# Designing an antibody against an acidic face of a barstar-like protein

How does an antibody grip a surface crowded with negative charge? This site, on a barstar domain-containing protein from Catonella, is largely helical and mixes glutamates and aspartates with glutamines and hydrophobic side chains. Burying it means replacing the water around those polar groups with suitable partners.

Target sequence: MYTKYFDLKRRAVSMEEIVIDCGEMATKAMAHSYLEGVFNLEEDSITDTDTLLEYLLSIEDSTEITFEDVDLLEINLGEYGQEILDTFEQAEQSNENIKLV

Starting antibody Fv: VH: EVQLVESGGDLVKPGGSLKLSCAASGFTINKYAMSWVRQTPDKRLEWVATIRAKFGLTYYPDTVKGRFTISRDNAKNTLYLQMSSLKSEDTAMYYCTRSEPLGYPSPRVFAYWGQGTSVTVSS VL: NIMMTQSPSSLAVSAGEKVTMNCKSSQSLLSENLGKNALAWYQQKPGQSPKLLIYWASTRYSGVPDRFTGSGSGTDFTLTISSVQTEDLAVYYCHQYLSYSNRTFGGGTKLEIK

A model of the two together, with the target as the first chain:
């Protein structure tokens, strides 16, 4: 009873707030490890943008995501940085629980 | 139904400025990458500006970088191209385009095209 | 800058014939991260805006007839029309989109129907 009530009330009111520091993603490997840490995921949960997208589409909690220094993604990772940004934009479009700020 | 309607094309003198508009309907403009592509009188196509969906980062080829600015007004659901320091080689039909999401087909391709608006830069 | 070269610049065929046109890039269009070639084909009929036909080198866009086939990889790409129809009179453009900041078109191939 308590857990069910608390979970329903939490979903109705709670919003997860995530800040992504793009300066922490200087290489492809660092980007995967950093995103795993930010989303509290197990090691090797994110191995490419497809697995990143799969995770983002699975988010059920209302989640706001803020990117800091977003231009560093493309500077540091080139095309892969663009693909990461594409992935988050796709996730917001496809998952009503995600809002990019 | 997705519609893109460009306007604001005109005859201008070299060194002049012009602002193009693209009224979008059937979708929310900041949910898709939006671009301007021009077609010169010799029928060549040239990409000239892109604004990303939500992140709003902008991209330009060297030929227009520093002279053209892409922007949008999400409340009006309208895309803009501010052109300055215009040159005769900027003479073209300017098309507003919209992408599709990642993987179908790609946010980097030009999936929907408006009818175009004509810009002539001549003395 | 990735140079895109199309050939031939124009051709004329009779309805029902097979048509092949080529697009060559100055460097590979294979996205190593996505495993796909970032190459699209557009059709522009007289007096109309361009329309997307093919993306990722070989995937037909929604509503495109199956007589249009894209193929190739790396630097060499082909658009084939298996049985040309009179409404296929158009200029066909290839377009590379390997990154947002570097997207270029070929010079076009004009298809005329006799």
């Amino acid at each position: 009873m308590y857990t069910k009530y608390f979970d329903l009330k939490r979903r109705a009111v709670s919003m997860e707030e995530i800040v992504i520091d793009c300066g922490e993603m200087a290489t492809k490997a660092m980007a995967h490890s950093y995103l795993e840490g930010v989303f509290n995921l197990e090691e090797d949960s994110i191995t490419d943008t497809d697995t990143l997208l799969e995770y983002l589409l699975s988010i059920e909690d209302s989640t706001e995501i803020t990117f800091e220094d977003v231009d560093l993604l493309e500077i540091n990772l080139g095309e892969y940085g663009q693909e990461i940004l594409d992935t988050f934009e796709q996730a917001e479009q496809s998952n009503e629980n995600i809002k990019l700020v | 139904e997705v519609q893109l309607v460009e306007s604001g094309g005109d005859l201008v003198k070299p060194g002049g400025s012009l602002k193009l508009s693209c009224a979008a309907s059937g979708f929310t403009i900041n949910k898709y990458a939006m671009s301007w592509v021009r077609q010169t009188p010799d029928k060549r196509l040239e990409w000239v500006a892109t604004i990303r969906a939500k992140f709003g980062l902008t991209y330009y080829p060297d030929t227009v970088k520093g002279r053209f600015t892409i922007s949008r007004d999400n409340a009006k659901n309208t895309l803009y191209l501010q052109m300055s320091s215009l040159k005769s080689e900027d003479t073209a039909m300017y098309y507003c385009t919209r992408s599709e999401p990642l993987g179908y087909p790609s946010p980097r391709v030009f999936a929907y095209w408006g009818q175009g608006t004509s810009v002539t830069v001549s003395s | 800058n990735i140079m895109m070269t199309q050939s031939p610049s124009s051709l004329a065929v009779s309805a029902g014939e097979k048509v092949t046109m080529n697009c060559k890039s100055s460097q590979s269009l294979l996205s190593e991260n996505l495993g796909k070639n970032a190459l699209a084909w557009y059709q522009q009929k007289p007096g109309q805006s361009p329309k997307l036909l093919i993306y990722w080198a070989s995937t037909r866009y929604s509503g495109v007839p199956d007589r249009f086939t894209g193929s190739g990889s790396g630097t060499d790409f082909t658009l084939t029309i298996s049985s040309v129809q009179t409404e296929d009179l158009a200029v066909y453009y290839c377009h590379q989109y390997l990154s947002y900041s570097n997207r270029t078109f070929g010079g076009g191939t004009k298809l005329e129907i006799k």

All structures and binding changes here are a model's predictions, not experimental observations. H: and L: mark the antibody's heavy and light chains, each numbered sequentially; unprefixed residues belong to the target. Each candidate is built from and compared with the running best, initially the starting antibody, and its mutations carry forward only if it improves on that design.

## Candidate 1

Q: H:P101 in CDR-H3 rests against Q93, while L:Y100 in CDR-L3 hydrogen-bonds to Q82 and D86. What do H:P101F and L:Y100D do?

A: The pair is predicted to weaken binding and is dropped. The phenylalanine still meets Q93, but the aspartate loses D86, and other contacts shift. A carboxylate probably sits poorly among the target's acids.

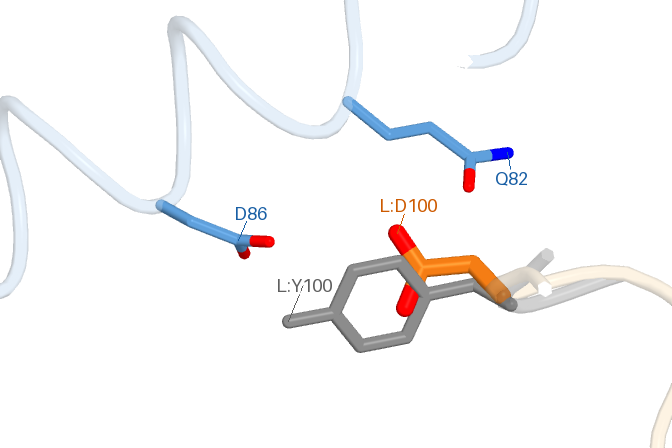
L:Y100D beside Q82 and D86, with the old side chain gray, the new one orange and target residues blue. Each close-up shows one of several predicted models, with close polar atoms joined by dashes; only those that persist from model to model count as bonds in the text.

## Candidate 2

Q: H:K54 in CDR-H2 forms a salt bridge with E92 and contacts L100; L:L98 in CDR-L3 grazes E79. How do H:K54R and L:L98M fare?

A: Predicted binding hardly moves, so neither is kept. Arginine preserves the salt bridge, though not the hydrogen bond to L100's backbone, and methionine stays peripheral. Either positive side chain seems to suit E92.

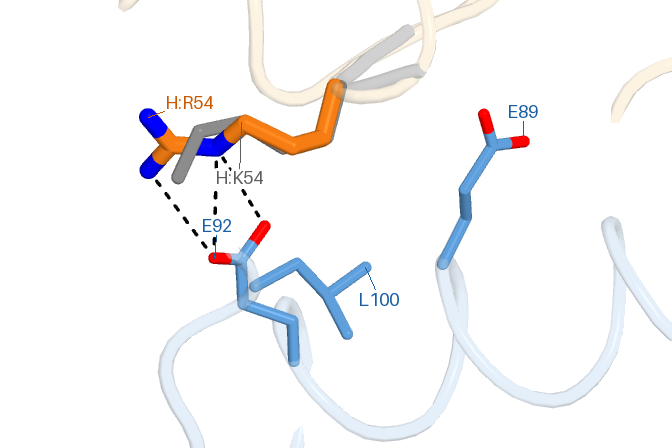
H:K54R with E89, E92 and L100.

## Candidate 3

Q: Neither H:G103 nor H:Y104 in CDR-H3 touches the target consistently. What follows from H:G103E and H:Y104H?

A: Together they are predicted to strengthen binding, giving a new running best. H:E103 hydrogen-bonds to Q90 through its backbone. H:H104 lies against L53 and T87 and hydrogen-bonds to T49, D50 and Q90. A compact ring that can donate and accept hydrogen bonds plausibly suits this mixed patch, though the mutations share the credit.

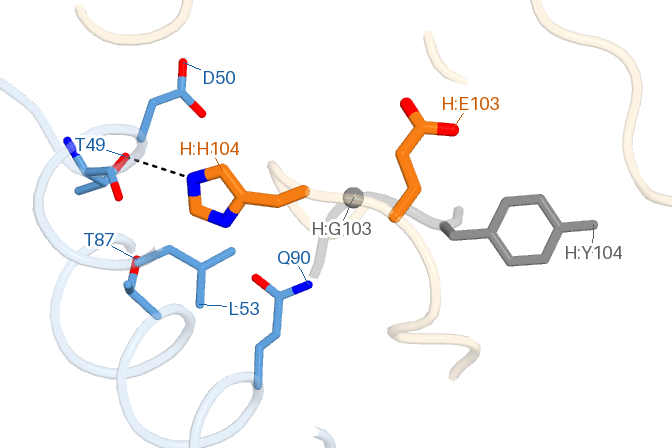
H:Y104H and H:G103E near T49, D50, L53, T87 and Q90, with the old binder laid onto the new pose.

## Candidate 4

Q: H:P101 now only brushes Q93, and L:L34 in CDR-L1 leans on E83. What about H:P101F with L:L34T?

A: This combination is predicted to strengthen binding, and both carry forward. The phenylalanine spreads across E89, Q90 and Q93, while threonine largely withdraws from E83. The ring may cover the carbon stems of these polar side chains. Its failure to help in candidate 1 could reflect the accompanying aspartate or the different loop sequence.

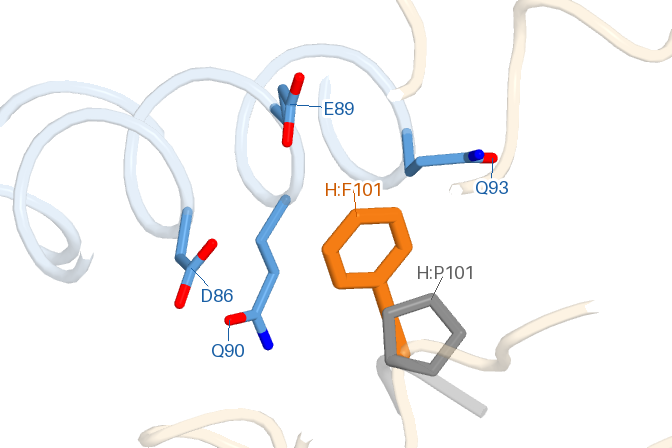
H:P101F with D86, E89, Q90 and Q93.

## Candidate 5

Q: H:F55 in CDR-H2 nestles among F67, V70, L85, F88, E89 and L100. L:N33 in CDR-L1 hydrogen-bonds to K28 and touches Y80. What happens with H:F55P and L:N33Y?

A: They are predicted to weaken binding and are discarded. Proline reaches only F67 and V70, and neighbouring H:A53 loses E89. Tyrosine meets E79 and Y80 but gives up K28. Proline's constrained backbone may distort the loop, and the lost K28 bond could also matter.

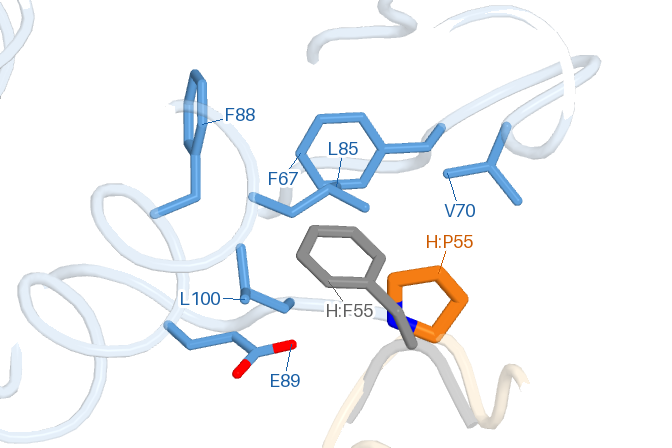
H:F55P among F67, V70, L85, F88, E89 and L100.

## Candidate 6

Q: H:F101 covers E89, Q90 and Q93; L:Y100 bonds to Q82 and D86. What is the effect of H:F101K and L:Y100W?

A: The pair is predicted to weaken binding sharply, and the running best stands. Tryptophan retains tyrosine's partners, whereas lysine keeps Q93 and bonds to S94 but leaves E89 and Q90. Losing the phenylalanine ring is a plausible cause, although tryptophan's bulk may contribute.

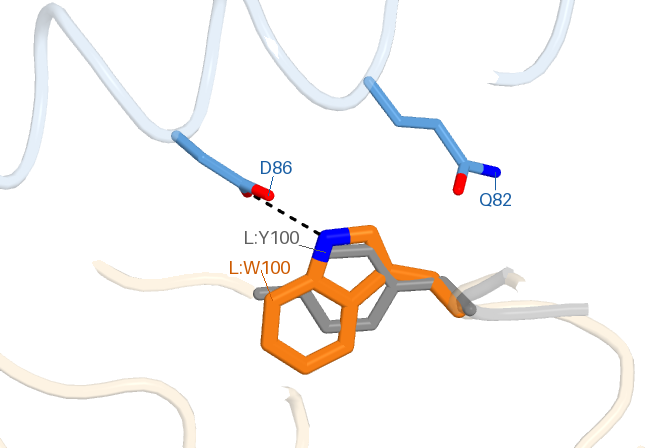
L:Y100W beside Q82 and D86.

## Candidate 7

Q: H:Y59 in CDR-H2 skims E74 and Q82, and L:Y100 holds Q82 and D86. How do H:Y59K and L:Y100D compare?

A: The model predicts weaker binding, so both are dropped. Lysine gains a salt bridge with E74, but aspartate trades Q82 and D86 for a backbone hydrogen bond to E79. As in candidate 1, an acid replacing this tyrosine looks unfavourable.

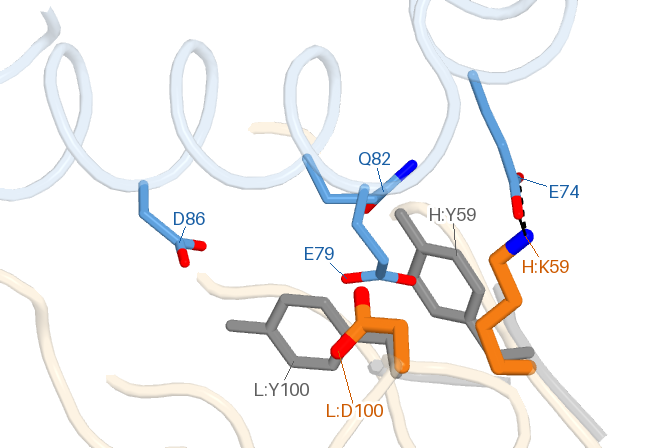
L:Y100D and H:Y59K with E74, E79, Q82 and D86.

## Candidate 8

Q: H:Y32 in CDR-H1 lies against Q93, and L:N33 contacts K28 and Y80. What do H:Y32I and L:N33D change?

A: Binding is predicted to stay about level, and neither is kept. Isoleucine lets go of Q93. Aspartate forms a salt bridge with K28 but sits near E79, so attraction and repulsion may cancel.

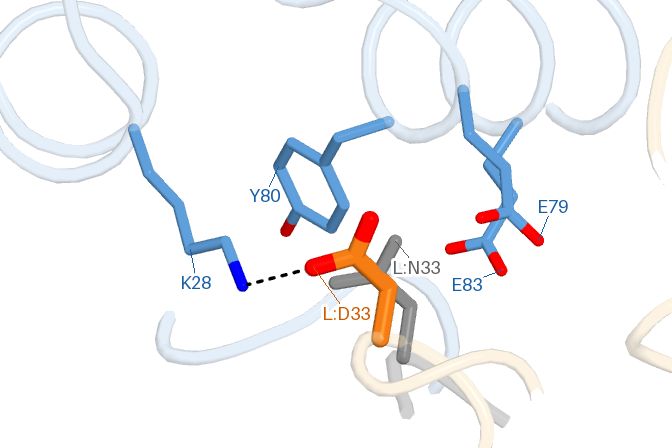
L:N33D with K28, E79, Y80 and E83.

## Candidate 9

Q: H:R52 in CDR-H2 pairs with D86 and E89, touches L85 and bonds to Q82's backbone. H:H104 engages T49, D50, L53, T87 and Q90. What comes of H:R52K and H:H104P?

A: This candidate is predicted to weaken binding greatly and is set aside. Lysine keeps the salt bridges but loses Q82, while proline retains only L53. Charge alone may not replace arginine's broad hydrogen-bonding head, and proline has no polar group to stand in for histidine's.

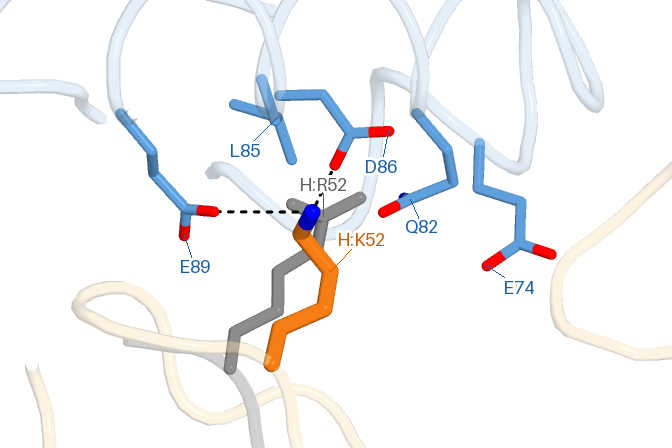
H:R52K with E74, Q82, L85, D86 and E89.

## Candidate 10

Q: H:F55 occupies the hydrophobic patch around F67, L85 and L100, while H:S106 in CDR-H3 hardly reaches Q90. What do H:F55I and H:S106H bring?

A: They are predicted to strengthen binding and join the running best. Isoleucine keeps F67, L85, E89 and L100 while releasing V70 and F88. Histidine settles against D86, as does L:Y100. Better coverage of D86 or an easier fit for isoleucine could explain the gain.

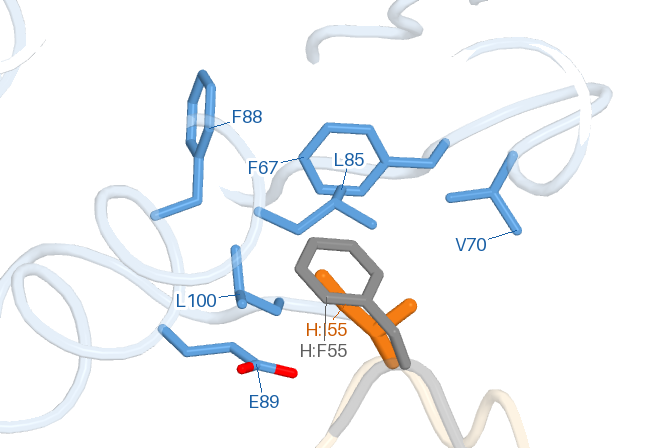
H:F55I among F67, V70, L85, F88, E89 and L100.

## Candidate 11

Q: H:R52 forms salt bridges with E74, D86 and E89, and H:R108 in CDR-H3 pairs with D86. What results from H:R52H and H:R108S?

A: Predicted binding weakens drastically, and the candidate is discarded. The model cannot place the antibody with confidence, so new contacts are unknown. Removing both positive charges probably leaves the acidic cluster without adequate partners.

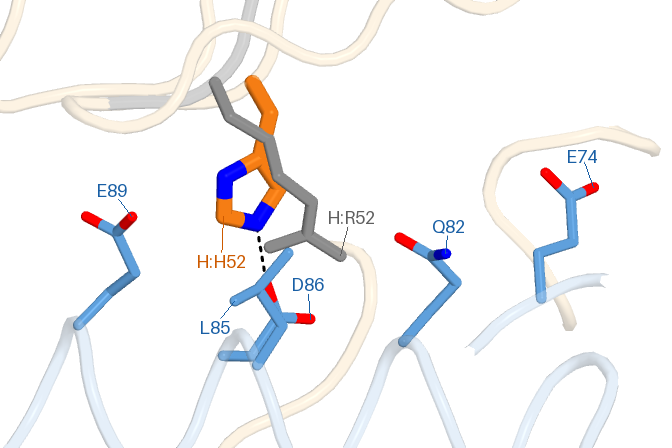
H:R52H with E74, Q82, L85, D86 and E89.

## Candidate 12

Q: H:F101 spans E89, Q90 and Q93, and H:H104 hydrogen-bonds to D50 and T87. How does the antibody respond to H:F101D and H:H104L?

A: These mutations are predicted to weaken binding severely; neither is retained. Aspartate disengages, and CDR-H1 loses Q93. Leucine touches L53, D86, T87 and Q90 but offers no side-chain hydrogen bonds. Repulsion from E89 and the missing polar bonds may both contribute.

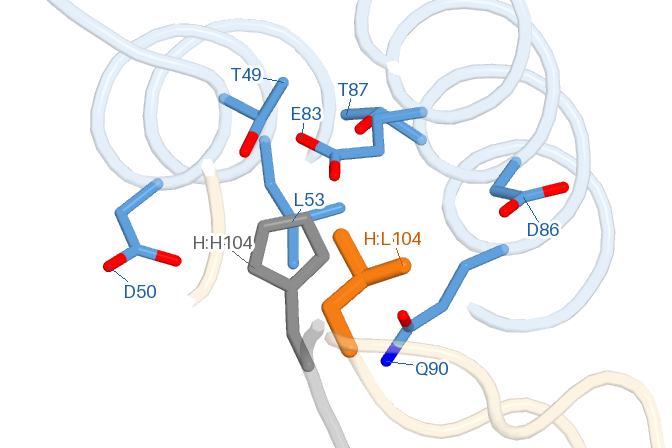
H:H104L with T49, D50, L53, D86, T87 and Q90.

## Candidate 13

Q: H:I55 contacts F67, L85, E89 and L100; H:F101 covers E89, Q90 and Q93. What if H:I55F and H:F101P restore the starting residues?

A: The reversal is predicted to weaken binding, so the running best stays. H:F55 regains V70 and F88, but proline touches only Q93, which H:Y32 releases. Broader contact in CDR-H2 apparently does not make up for the retreat of CDR-H3.

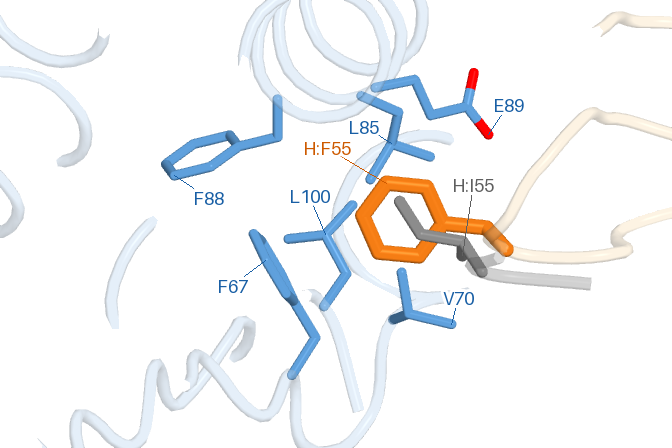
H:I55F among F67, V70, L85, F88, E89 and L100.

## Candidate 14

Q: H:Y32 rests on Q93, and L:L98 sits at the fringe of E79. What do H:Y32F and L:L98R do?

A: Predicted binding is essentially unchanged, and both are left behind. Phenylalanine keeps Q93, and arginine adds a salt bridge with E79. An ion pair at the rim may earn little because water competes for both charges.

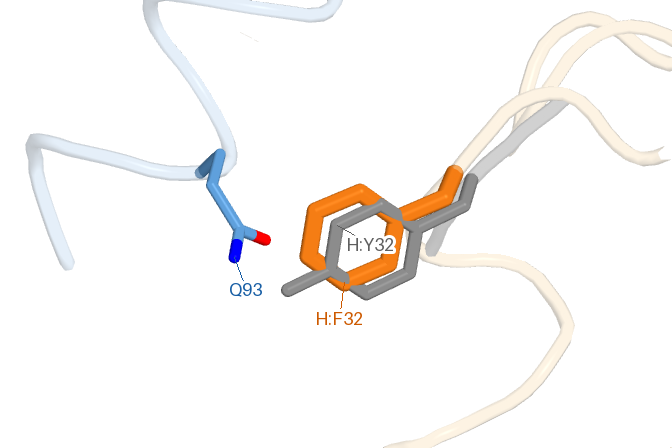
H:Y32F beside Q93.

## Candidate 15

Q: With H:I55 against F67, L85, E89 and L100, and H:F101 over E89, Q90 and Q93, how do H:I55V and H:F101Y fare?

A: The model predicts similar binding, leaving the running best in place. Tyrosine reproduces phenylalanine's contacts, suggesting that either ring serves. Valine keeps only F67, and the contacts do not explain why that loss is tolerated.

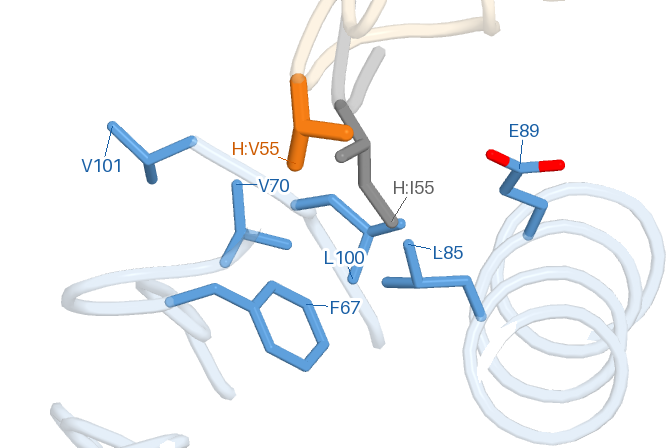
H:I55V with F67, V70, L85, E89, L100 and V101.

## Candidate 16

Q: H:R52 engages E74, D86 and E89, next to H:I55 on the hydrophobic patch. What follows from H:R52A and H:I55W?

A: The pair is predicted to weaken binding heavily and is dropped. Alanine loses hold of the target, while tryptophan keeps isoleucine's partners and adds V70. The missing salt bridges are the likelier cause, though crowding by tryptophan remains possible.

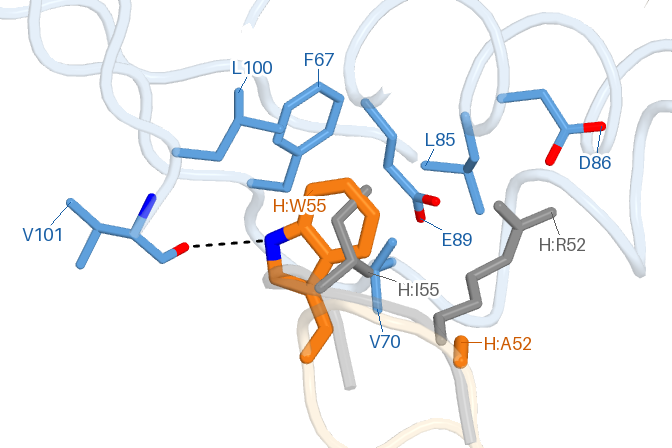
H:I55W and H:R52A with F67, V70, L85, D86, E89 and L100.

## Candidate 17

Q: H:Y32 contacts Q93, and L:L98 just reaches E79. What happens with H:Y32K and L:L98F?

A: No clear change in binding is predicted, and neither carries forward. Lysine hydrogen-bonds to Q93 as H:K31 loses its own bond there, and phenylalanine leans on E79. Both positions appear tolerant of very different side chains.

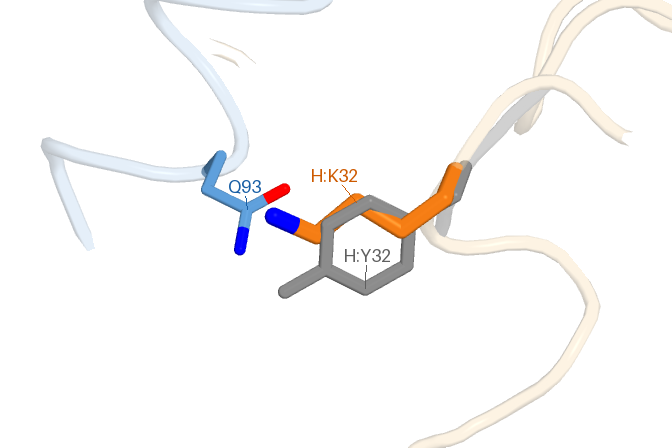
H:Y32K beside Q93.

## Candidate 18

Q: H:K54 pairs with E92 and touches L100, while L:T34 grazes E83. What do H:K54I and L:T34Y do?

A: They are predicted to weaken binding and are not kept. Isoleucine still touches E92 and L100 but cannot form the salt bridge, and H:I55 loses E89 and L100. Tyrosine meets E83, and H:K31 picks up E92. Those gains apparently fail to offset the loosened CDR-H2.

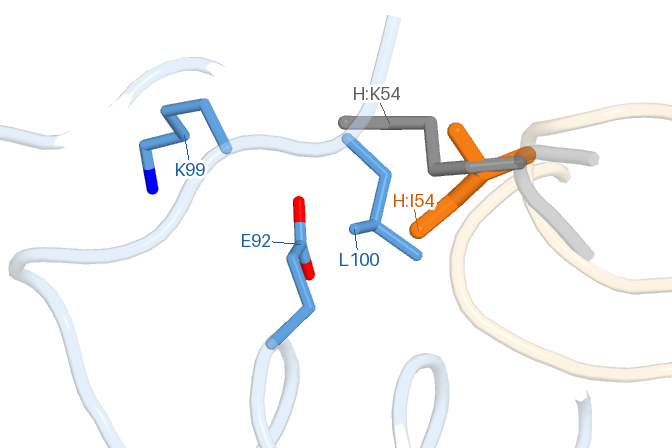
H:K54I with E92, K99 and L100.

## The overall best design

Candidate 10 is the best overall, carrying H:F55I, H:P101F, H:G103E, H:Y104H, H:S106H and L:L34T. It is predicted to bind far more strongly than the starting antibody, with a confidently modelled interface.

Final sequences: VH: EVQLVESGGDLVKPGGSLKLSCAASGFTINKYAMSWVRQTPDKRLEWVATIRAKIGLTYYPDTVKGRFTISRDNAKNTLYLQMSSLKSEDTAMYYCTRSEFLEHPHPRVFAYWGQGTSVTVSS VL: NIMMTQSPSSLAVSAGEKVTMNCKSSQSLLSENTGKNALAWYQQKPGQSPKLLIYWASTRYSGVPDRFTGSGSGTDFTLTISSVQTEDLAVYYCHQYLSYSNRTFGGGTKLEIK

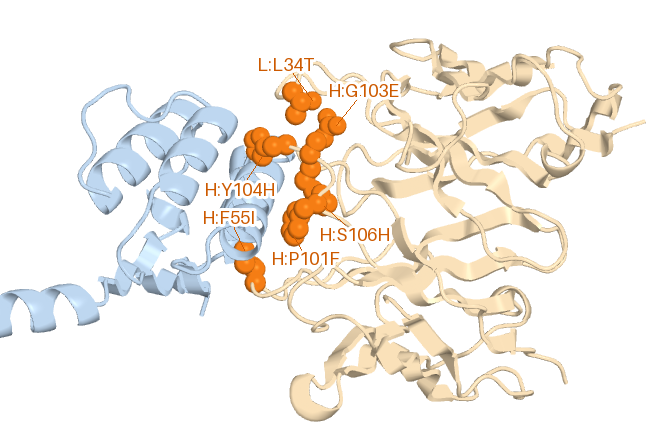
The final complex, with the target pale blue, the binder pale orange and side chains that differ from the start as orange spheres.

## What this target wants from a binder

Mutations came in pairs, so each preference is an inference. The predictions favour well-placed positive charge: H:R52 against E74, D86 and E89, H:R108 against D86, and lysine or arginine at H:54 for E92. Every candidate replacing H:R52 suffers a large predicted loss.

They also favour a hydrophobic side chain such as isoleucine at H:55 for the F67, L85 and L100 patch, and phenylalanine or tyrosine at H:101 across E89, Q90 and Q93. Histidine at H:104 suits the mixed surface around D50, L53 and T87. H:H106 and L:Y100 cover D86, with the tyrosine also holding Q82.

The predictions argue against aspartate at L:100, either charge at H:101, proline at H:55, and nonpolar replacements for H:H104 or H:K54. H:32 and L:98 appear to offer little gain, and an added salt bridge, even on this acidic target, does not guarantee stronger predicted binding.